Q: The target is a PilT protein domain protein from Clostridia, and the binder is a 64-residue minibinder.
Target sequence: MGAAPKVVLDTNVIISALGWNGPERRVYELCMRGQIELCLCPAILEELLRVLEYPKFKFPRSHKAALVQDLLRIATLSEPDTAPDIVKEDPADNHLLACATAAQAQFLLTGDQHLLQLSRYGSTTICTAAVFLNPAPA
Starting design: MKVPISDFSEEELEEIFKPFGPKMERQWRELLESKKGKYFTEKSMQRLIRVGAAIRRIKREAQQ

Here is the predicted structure of the unmutated complex.
């Protein structure tokens, strides 16, 4: 088998993995098993930690701590050289694209329509978790 | 604004990286040694400090 693909996950994909049993959780489980190399940057981690505290998400405190500990244990850290300004209306999207570039990620997984409309950024493929797990035939 | 890495003592860097755990601390230190990573932007440094504090808080709250 070749090397594990390098993947950046949108914050909402990680939140979905924690809260729901679906393709996002399946991707997250592959990251935990080392079958996907999960790439993070500090800006993405900051956003995730902030979103975890939103009142509408009623995650148990132990589940939030376990998620954070898992990410710190398994993720590969990258740092972009410059702040991106690719999607001016959404700085969080720009951080995802910058992280994918810095990590040389093969995929960026998201449900965000602005990112999905790009389809690709440099050598990074942008798709949903569901598409990543069940790609179209070549 | 860019801040030279030499403005931080080893004790300061250790405190900044400690909440991230040993894997990420190692990765960050390797990046800093790569000449291109000799500087943090002020924004990047402030973010690391905020993220570290958030990590400490989340872990502390799980103990309650």
């Amino acid at each position: 088998m070749g090397a594990a693909p390098k993947v950046v996950l949108d914050t909402n994909v990680i939140i979905s993995a924690l809260g729901w049993n679906g393709p996002e959780r399946r991707v997250y489980e592959l990251c935990m098993r080392g079958q996907i190399e999960l790439c993070l940057c500090p800006a993405i981690l900051e956003e995730l930690l902030r979103v975890l505290e939103y009142p509408k998400f009623k995650f148990p405190r132990s589940h939030k701590a376990a998620l954070v500990q898992d990410l710190l244990r398994i993720a590969t850290l990258s740092e972009p050289d410059t702040a991106p300004d690719i999607v001016k209306e959404d700085p969080a999207d720009n951080h995802l694209l910058a992280c994918a570039t810095a990590a040389q990620a093969q995929f960026l997984l998201t449900g965000d329509q602005h990112l999905l409309q790009l389809s690709r950024y440099g050598s990074t493929t942008i798709c949903t978790a569901a598409v990543f797990l069940n790609p179209a035939p070549a | 604004m860019k801040v030279p890495i030499s403005d931080f003592s080893e004790e300061e860097l250790e405190e900044i990286f400690k909440p991230f755990g040993p894997k990420m601390e190692r990765q960050w230190r390797e990046l800093l040694e790569s000449k291109k990573g000799k500087y943090f932007t002020e924004k990047s440094m402030q973010r690391l400090i905020r993220v570290g504090a958030a990590i400490r808080r989340i872990k502390r709250e799980a103990q309650q």
Every structure and every outcome here is a model's prediction about the interface, not a laboratory measurement. Each candidate changes the parent, meaning the best design so far. Take A62K first, near the end of the binder's helix 3. What does it do?

A: It is predicted to decrease affinity, so the parent stays. The binder's Ala62 packs against the target's Arg61, while Lys62 makes no steady contact with the target. A likely reason is charge: lysine and Arg61 are both positive.

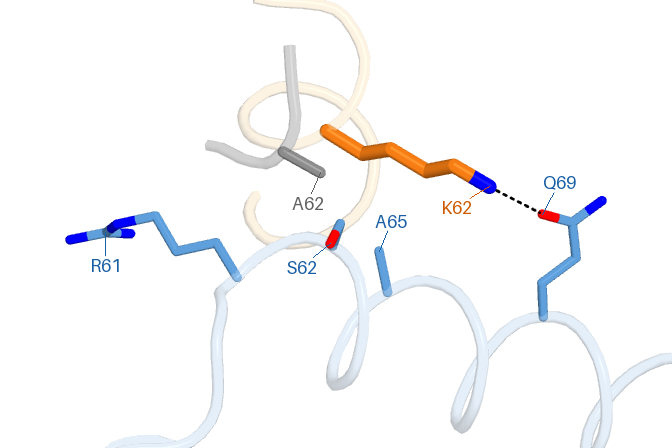
Close-up of A62K with the target's Arg61, Ser62, Ala65 and Gln69; the old side chain is gray, the new one orange and the target's residues blue. In every panel, a dashed line is a polar contact in that particular model; the description keeps to bonds found in a majority of the models.

Q: Next is I58Y, also in helix 3. Ile58 packs on the target's Leu49, Lys64, Ala65 and Val68. What happens with tyrosine there?

A: The candidate underperforms the parent in silico and is not kept. Tyr58 holds all four of those contacts and adds Glu53, with hydrogen bonds to Glu53 and to the backbone of Leu49. The losses are elsewhere: the binder's Phe20 moves off Leu45 onto Leu72, and Trp28 gives up Pro42 and Leu77. Perhaps the larger side chain fits only at its neighbours' expense.

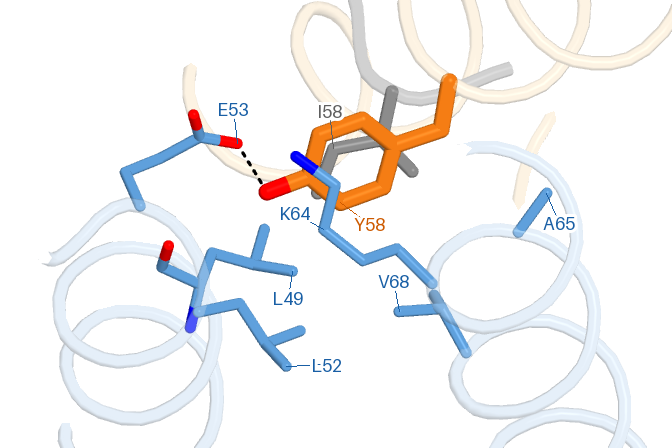
Close-up of I58Y with the target's Leu49, Leu52, Glu53, Lys64, Ala65 and Val68.

Q: Back at position 62, what about A62P?

A: This mutation is expected to reduce affinity, and the parent is unchanged. Pro62 loses the packing on the target's Arg61. There are apparent gains nearby, since the binder's Arg57 forms a salt bridge with the target's Glu53 and the binder's Glu61 no longer sits close to that like-charged residue, but they don't rescue the candidate. Proline generally suits a helix poorly, which may be part of the cost.

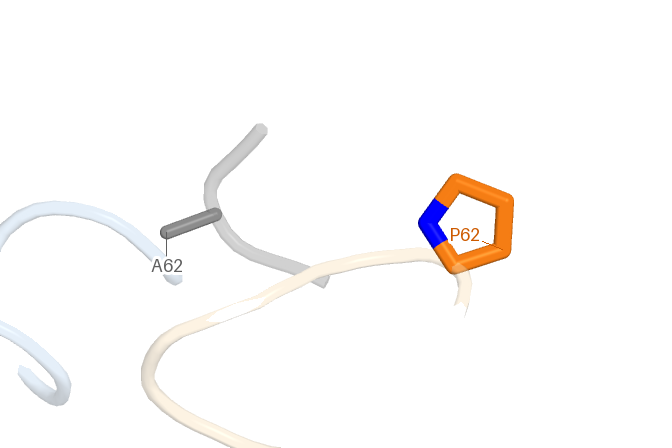
Close-up of A62P, with the old binder laid onto the new pose; no target residue is close enough to be drawn.

Q: Now helix 1. Pro19 has only slight contact with the target's Leu72. What does P19F do?

A: It is predicted to destabilize the complex, so it is dropped. Phe19 touches Leu72 no more firmly than proline did, but its neighbours rearrange. Phe20 loses Leu45, Lys23 loses its hydrogen bond to the backbone of Ala75, and Gln27 loses its packing on Leu77. Ser44 gains Pro42, while Val51 and Ile55 both gain Leu49. The added bulk may disturb this edge without earning a contact of its own.

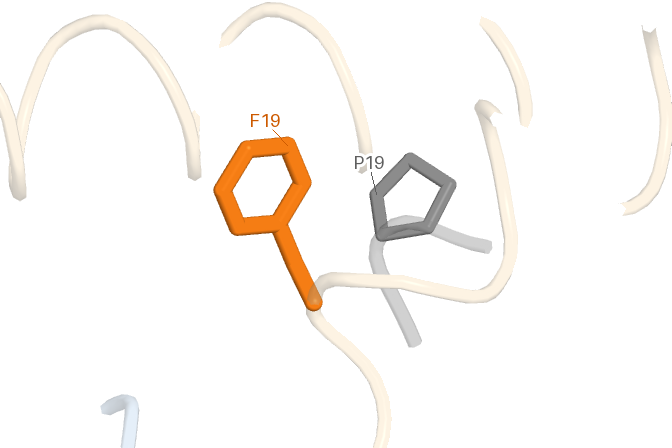
Close-up of P19F; no target residue is close enough to be drawn.

Q: Two mutations together in helix 3: L48R + R50I. In the parent, Leu48 packs on the target's Pro42 and Arg50 forms a salt bridge with its Glu46. How does the pair fare?

A: Predicted affinity decreases sharply, and the parent stands. The model settles on no pose it trusts for this candidate, so its new contacts can't be read. The pair removes a positive charge that faces Glu46 and puts another where a greasy side chain meets proline. Either change could hurt, and nothing here separates them.

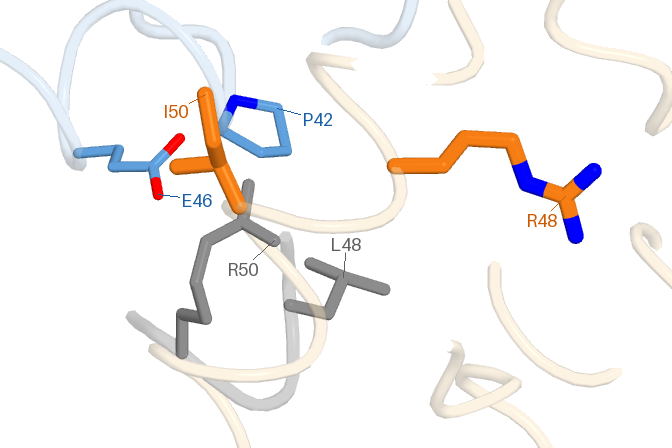
Close-up of L48R + R50I, laid onto the earlier design's pose, with the target's Pro42 and Glu46.

Q: Ile55, in helix 3, packs on the target's Val68 and Leu72. What does I55L change?

A: The candidate ranks below the parent and is set aside. Leu55 keeps Leu72 but trades Val68 for Leu49. Around it, Trp28 loses Pro42, and Ile58 loses Lys64 and Val68. Both side chains are greasy and similar in size, so the difference probably lies in shape.

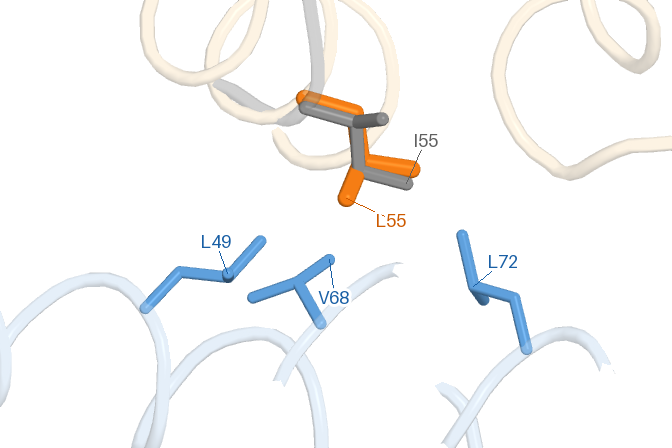
Close-up of I55L with the target's Leu49, Val68 and Leu72.

Q: Position 58 again, this time with I58W?

A: It is expected to reduce affinity, leaving the parent in place. Trp58 keeps Leu49, Lys64 and Ala65, loses Val68, and gains Leu52 and Glu53, the latter with a hydrogen bond. The whole pose shifts, however. The binder's Trp28 loses Pro42, Leu77 and Glu79, while Phe20 gains Leu72, Lys23 gains Arg73, and the backbone of Pro19 hydrogen-bonds to Gln69. As with tyrosine, size is the likely problem.

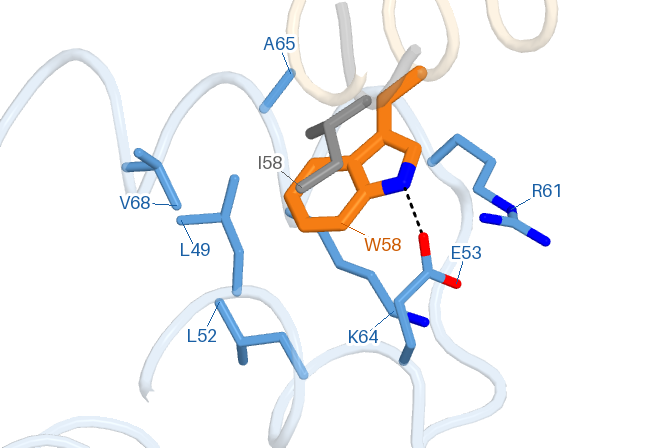
Close-up of I58W with the target's Leu49, Leu52, Glu53, Arg61, Lys64, Ala65 and Val68.

Q: Consider M45L + K59L, both in helix 3. Neither Met45 nor Lys59 has a steady contact with the target. What do the two leucines do?

A: Together they outperform the parent in silico, so both are carried forward in a new parent. Leu59 now packs on the target's Ala65 and Gln69, whereas Leu45 still has no steady contact. Leu48 loses its packing on Pro42. The new greasy contact at 59 is a plausible source of the gain, but the mutations were tried only as a pair, so neither can be credited alone.

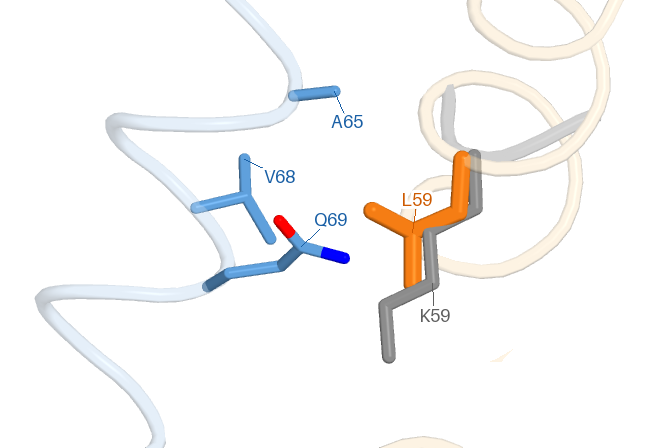
Close-up of K59L with the target's Ala65, Val68 and Gln69.

Q: With those leucines in place, what does I58Y do on this new parent?

A: It is predicted to destabilize the complex by a wide margin, and it is not kept. Tyr58 retains Leu49, Lys64 and Val68, loses Ala65, and picks up Leu52 and Glu53, including a hydrogen bond to Glu53. Meanwhile Trp28 loses Pro42, Ala54 loses Leu49 and Ile55 loses Val68. Met24 gains Ala75 and Leu48 regains Pro42. Once more, the bulky ring makes its own contacts while others nearby disappear.

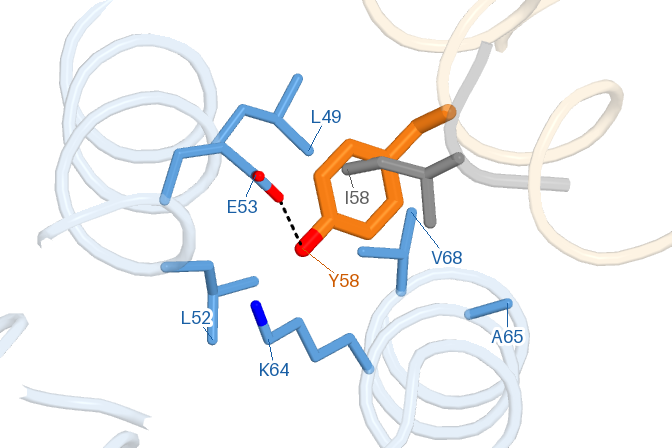
Close-up of I58Y, on the parent carrying M45L + K59L, with the target's Leu49, Leu52, Glu53, Lys64, Ala65 and Val68.

Q: L31P + R47M pairs a change in helix 2 with one in helix 3. Leu31 lightly touches the target's Leu77 and Glu79; Arg47 packs on Pro42, Ala43 and Glu46 and has a salt bridge with Glu46. What is the result?

A: Predicted affinity decreases, and the parent remains. Met47 still packs on Pro42 and Ala43, but the salt bridge with Glu46 is gone. Pro31 has no steady contact. Elsewhere Leu59 gains Val68 and Ala62 loses Arg61. The lost charge pairing and a proline within a helix are both reasonable suspects, and the pair can't tell them apart.

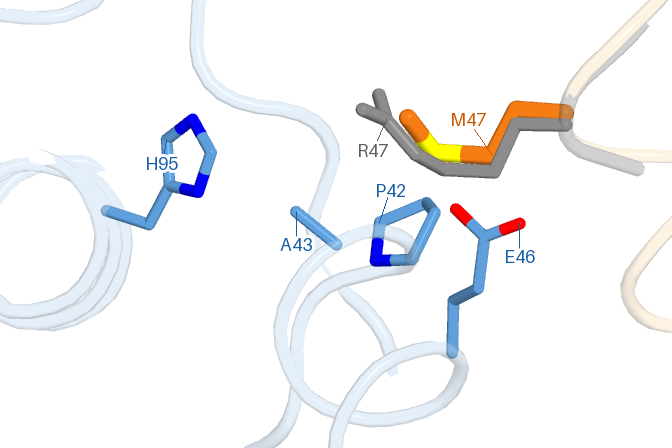
Close-up of R47M with the target's Pro42, Ala43, Glu46 and His95.

Q: What about I16L in helix 1, where Ile16 has no steady contact with the target?

A: It makes essentially no difference to predicted affinity, and the parent is retained. Leu16 doesn't reach the target either. One greasy residue replaces another away from the interface, which fits a neutral outcome.

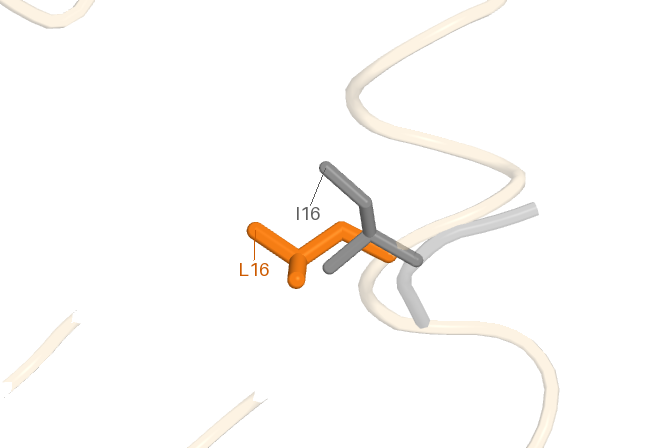
Close-up of I16L; no target residue is close enough to be drawn.

Q: Now W28Y + A62H. Trp28, in helix 2, packs on the target's Pro42, Leu77 and Glu79, and Ala62 packs on its Arg61. Does the pair matter?

A: The candidate comes out about level with the parent, which is kept. Tyr28 loses Pro42 but holds Leu77 and Glu79, adding a hydrogen bond to Glu79. His62 moves from Arg61 to Ser62 and Ala65. Met24 gains Ala75, Leu48 gains Pro42 and Leu59 gains Val68, while Ile58 loses Ala65. Gains and losses may roughly cancel, though one mutation could also be masking the other.

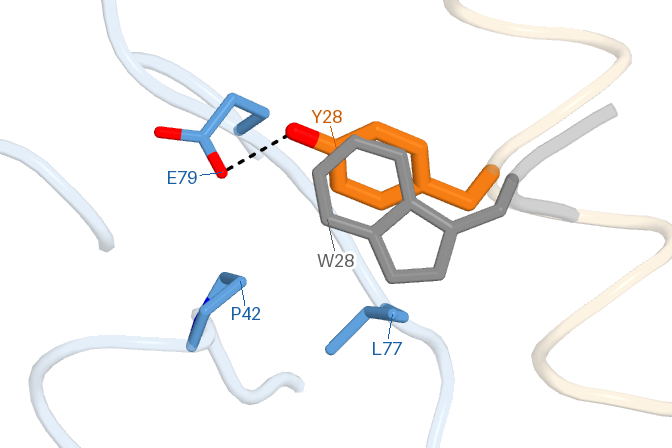
Close-up of W28Y with the target's Pro42, Leu77 and Glu79.

Q: Ser44, in helix 3, makes only faint contact with the target's Glu79 in this parent. What does S44Q do?

A: It is predicted to enhance affinity and becomes part of the new parent. Gln44 both packs on Glu79 and hydrogen-bonds to it. Nearby, Met24 exchanges Leu72 for Ala75. Glutamine is longer than serine and still polar, which probably lets it engage this acidic residue more fully.

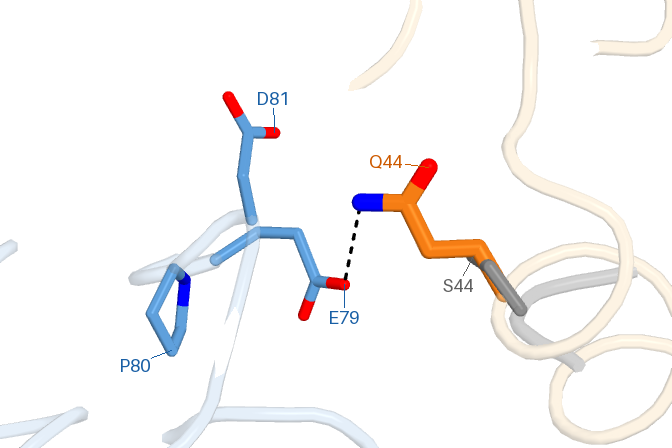
Close-up of S44Q with the target's Glu79, Pro80 and Asp81.

Q: R29L + K43E alters two residues with no steady target contact, one in helix 2 and one in helix 3. What follows?

A: The pair is expected to reduce affinity, so the parent holds. Neither Leu29 nor Glu43 gains a steady contact. Met24 adds Leu72 and Gln27 loses its packing on Leu77. Those small shifts don't clearly explain the result, nor do they show which mutation matters.

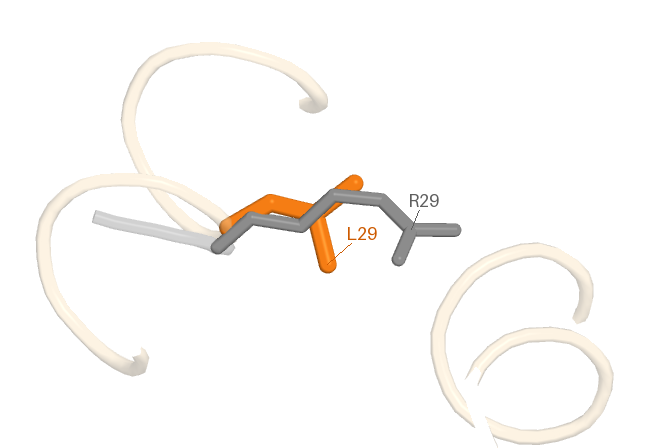
Close-up of R29L; no target residue is close enough to be drawn.

Q: At position 19 in helix 1, what does P19K do?

A: It underperforms the parent by a large margin in silico and is discarded. Lys19 touches Leu72 as faintly as Pro19 does, and the only other change is that Met24 gains Leu72. The contacts leave this drop unexplained.

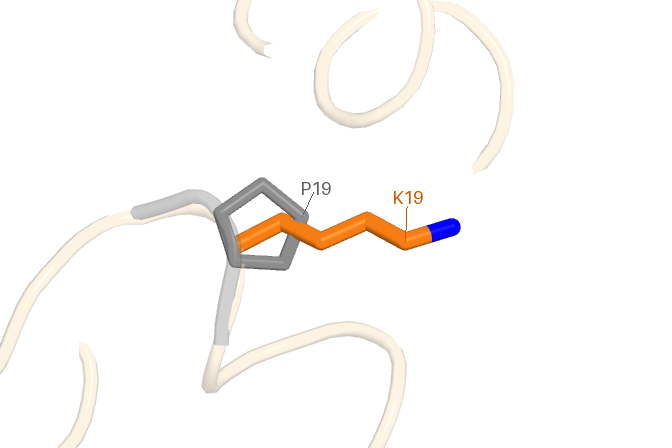
Close-up of P19K; no target residue is close enough to be drawn.

Q: F20H + I58V joins helix 1 and helix 3. Phe20 packs on the target's Leu45, and Ile58 on Leu49, Lys64, Ala65 and Val68. How does this candidate do?

A: Predicted affinity falls steeply, and neither mutation is kept. His20 gives up Leu45 for a faint touch on Leu72. Val58 keeps Lys64, Ala65 and Val68 but loses Leu49. Met24 swaps Ala75 for Leu72, and Ile55 gains Leu49. Both replacements offer less greasy surface, a plausible cause, but their shares can't be divided.

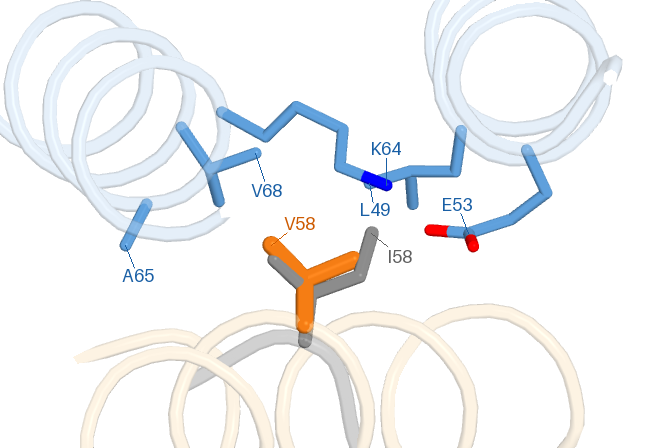
Close-up of I58V with the target's Leu49, Glu53, Lys64, Ala65 and Val68.

Q: Near the end of helix 3, what about E61K + A62L? Glu61 lightly touches the target's Arg61, and Ala62 packs on it.

A: The pair is predicted to destabilize the complex, and the parent is unchanged. Lys61 packs on Arg61, while Leu62 leaves it for Ser62 and Ala65. Met24 gains Leu72, and Ile58 gains Leu52 and Glu53. More contacts don't help here. Placing lysine against the like-charged Arg61 may be one cost, though leucine's part is unknown.

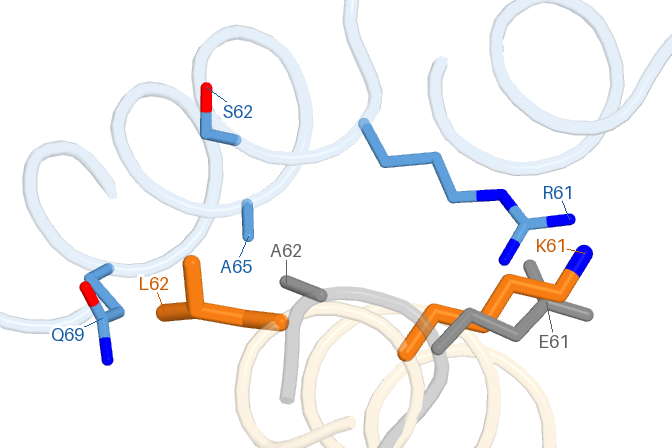
Close-up of E61K + A62L with the target's Arg61, Ser62, Ala65 and Gln69.

Q: And M24I, in helix 2, where Met24 packs on the target's Ala75 and Leu77?

A: This one is expected to reduce affinity, and the parent stays. Ile24 keeps Leu77 but replaces Ala75 with Leu72. Phe20 gains Leu77, yet Gln27 loses Leu77, Leu31 loses Glu79 and Ala62 loses Arg61. Isoleucine is branched and less flexible than methionine, which may suit this spot less well.

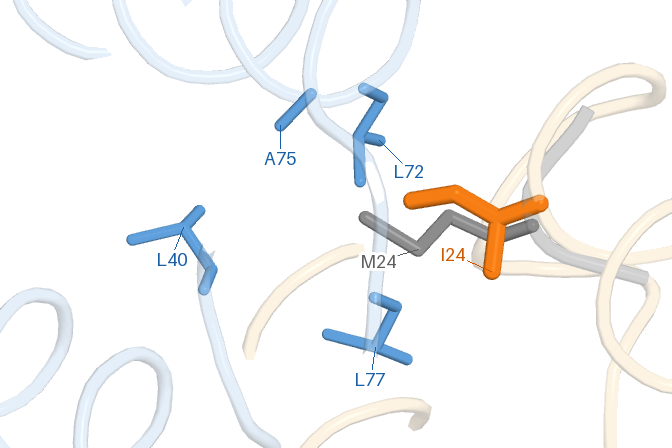
Close-up of M24I with the target's Leu40, Leu72, Ala75 and Leu77.

Q: Which design is best overall, then?

A: The one carrying M45L + K59L and S44Q, which is predicted to bind far better than the starting design.
Final design: MKVPISDFSEEELEEIFKPFGPKMERQWRELLESKKGKYFTEKQLQRLIRVGAAIRRILREAQQ

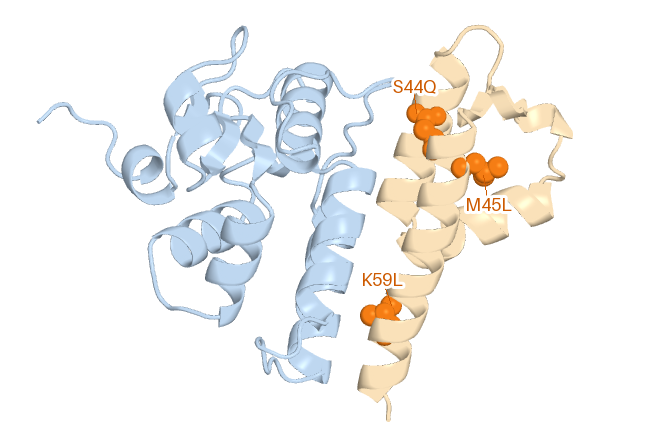
The whole final complex, with the target pale blue, the binder pale orange, and the side chains that differ from the start shown as orange spheres.

Q: What does this target want from a binder?

A: The predictions favor a greasy core flanked by charged and polar contacts. In helix 3, Ile55 and Ile58 pack on the target's Leu49, Lys64, Ala65, Val68 and Leu72. Position 58 favors a mid-sized greasy side chain: tyrosine fares worse on two different parents, and tryptophan also loses, despite their added contacts with Glu53. Valine is less certain, having been tried only alongside F20H. At 55, isoleucine is preferred to leucine. Leucine at 59 extends this patch onto Ala65 and Gln69, although its benefit is not separated from that of M45L.

In helices 1 and 2, Phe20 covers Leu45 and Met24 packs on Ala75 and Leu77, where isoleucine does less well. Lys23 and Gln27 hydrogen-bond to the backbone around Ile74, Ala75 and Leu77. An aromatic residue at 28 suits Leu77 and Glu79, and tyrosine appears tolerable there, at least when paired with A62H.

The target's acidic residues call for matching partners: arginine at 47 and 50 facing Glu46, and glutamine at 44 reaching Glu79. The arginine lesson rests on paired mutations, so it is tentative; the glutamine one was tested alone.

What to avoid is lysine or proline at 62, beside Arg61, where small alanine serves well, and either phenylalanine or lysine in place of Pro19, even though that residue hardly touches the target. More broadly, a new contact is predicted to help only when the surrounding ones survive it.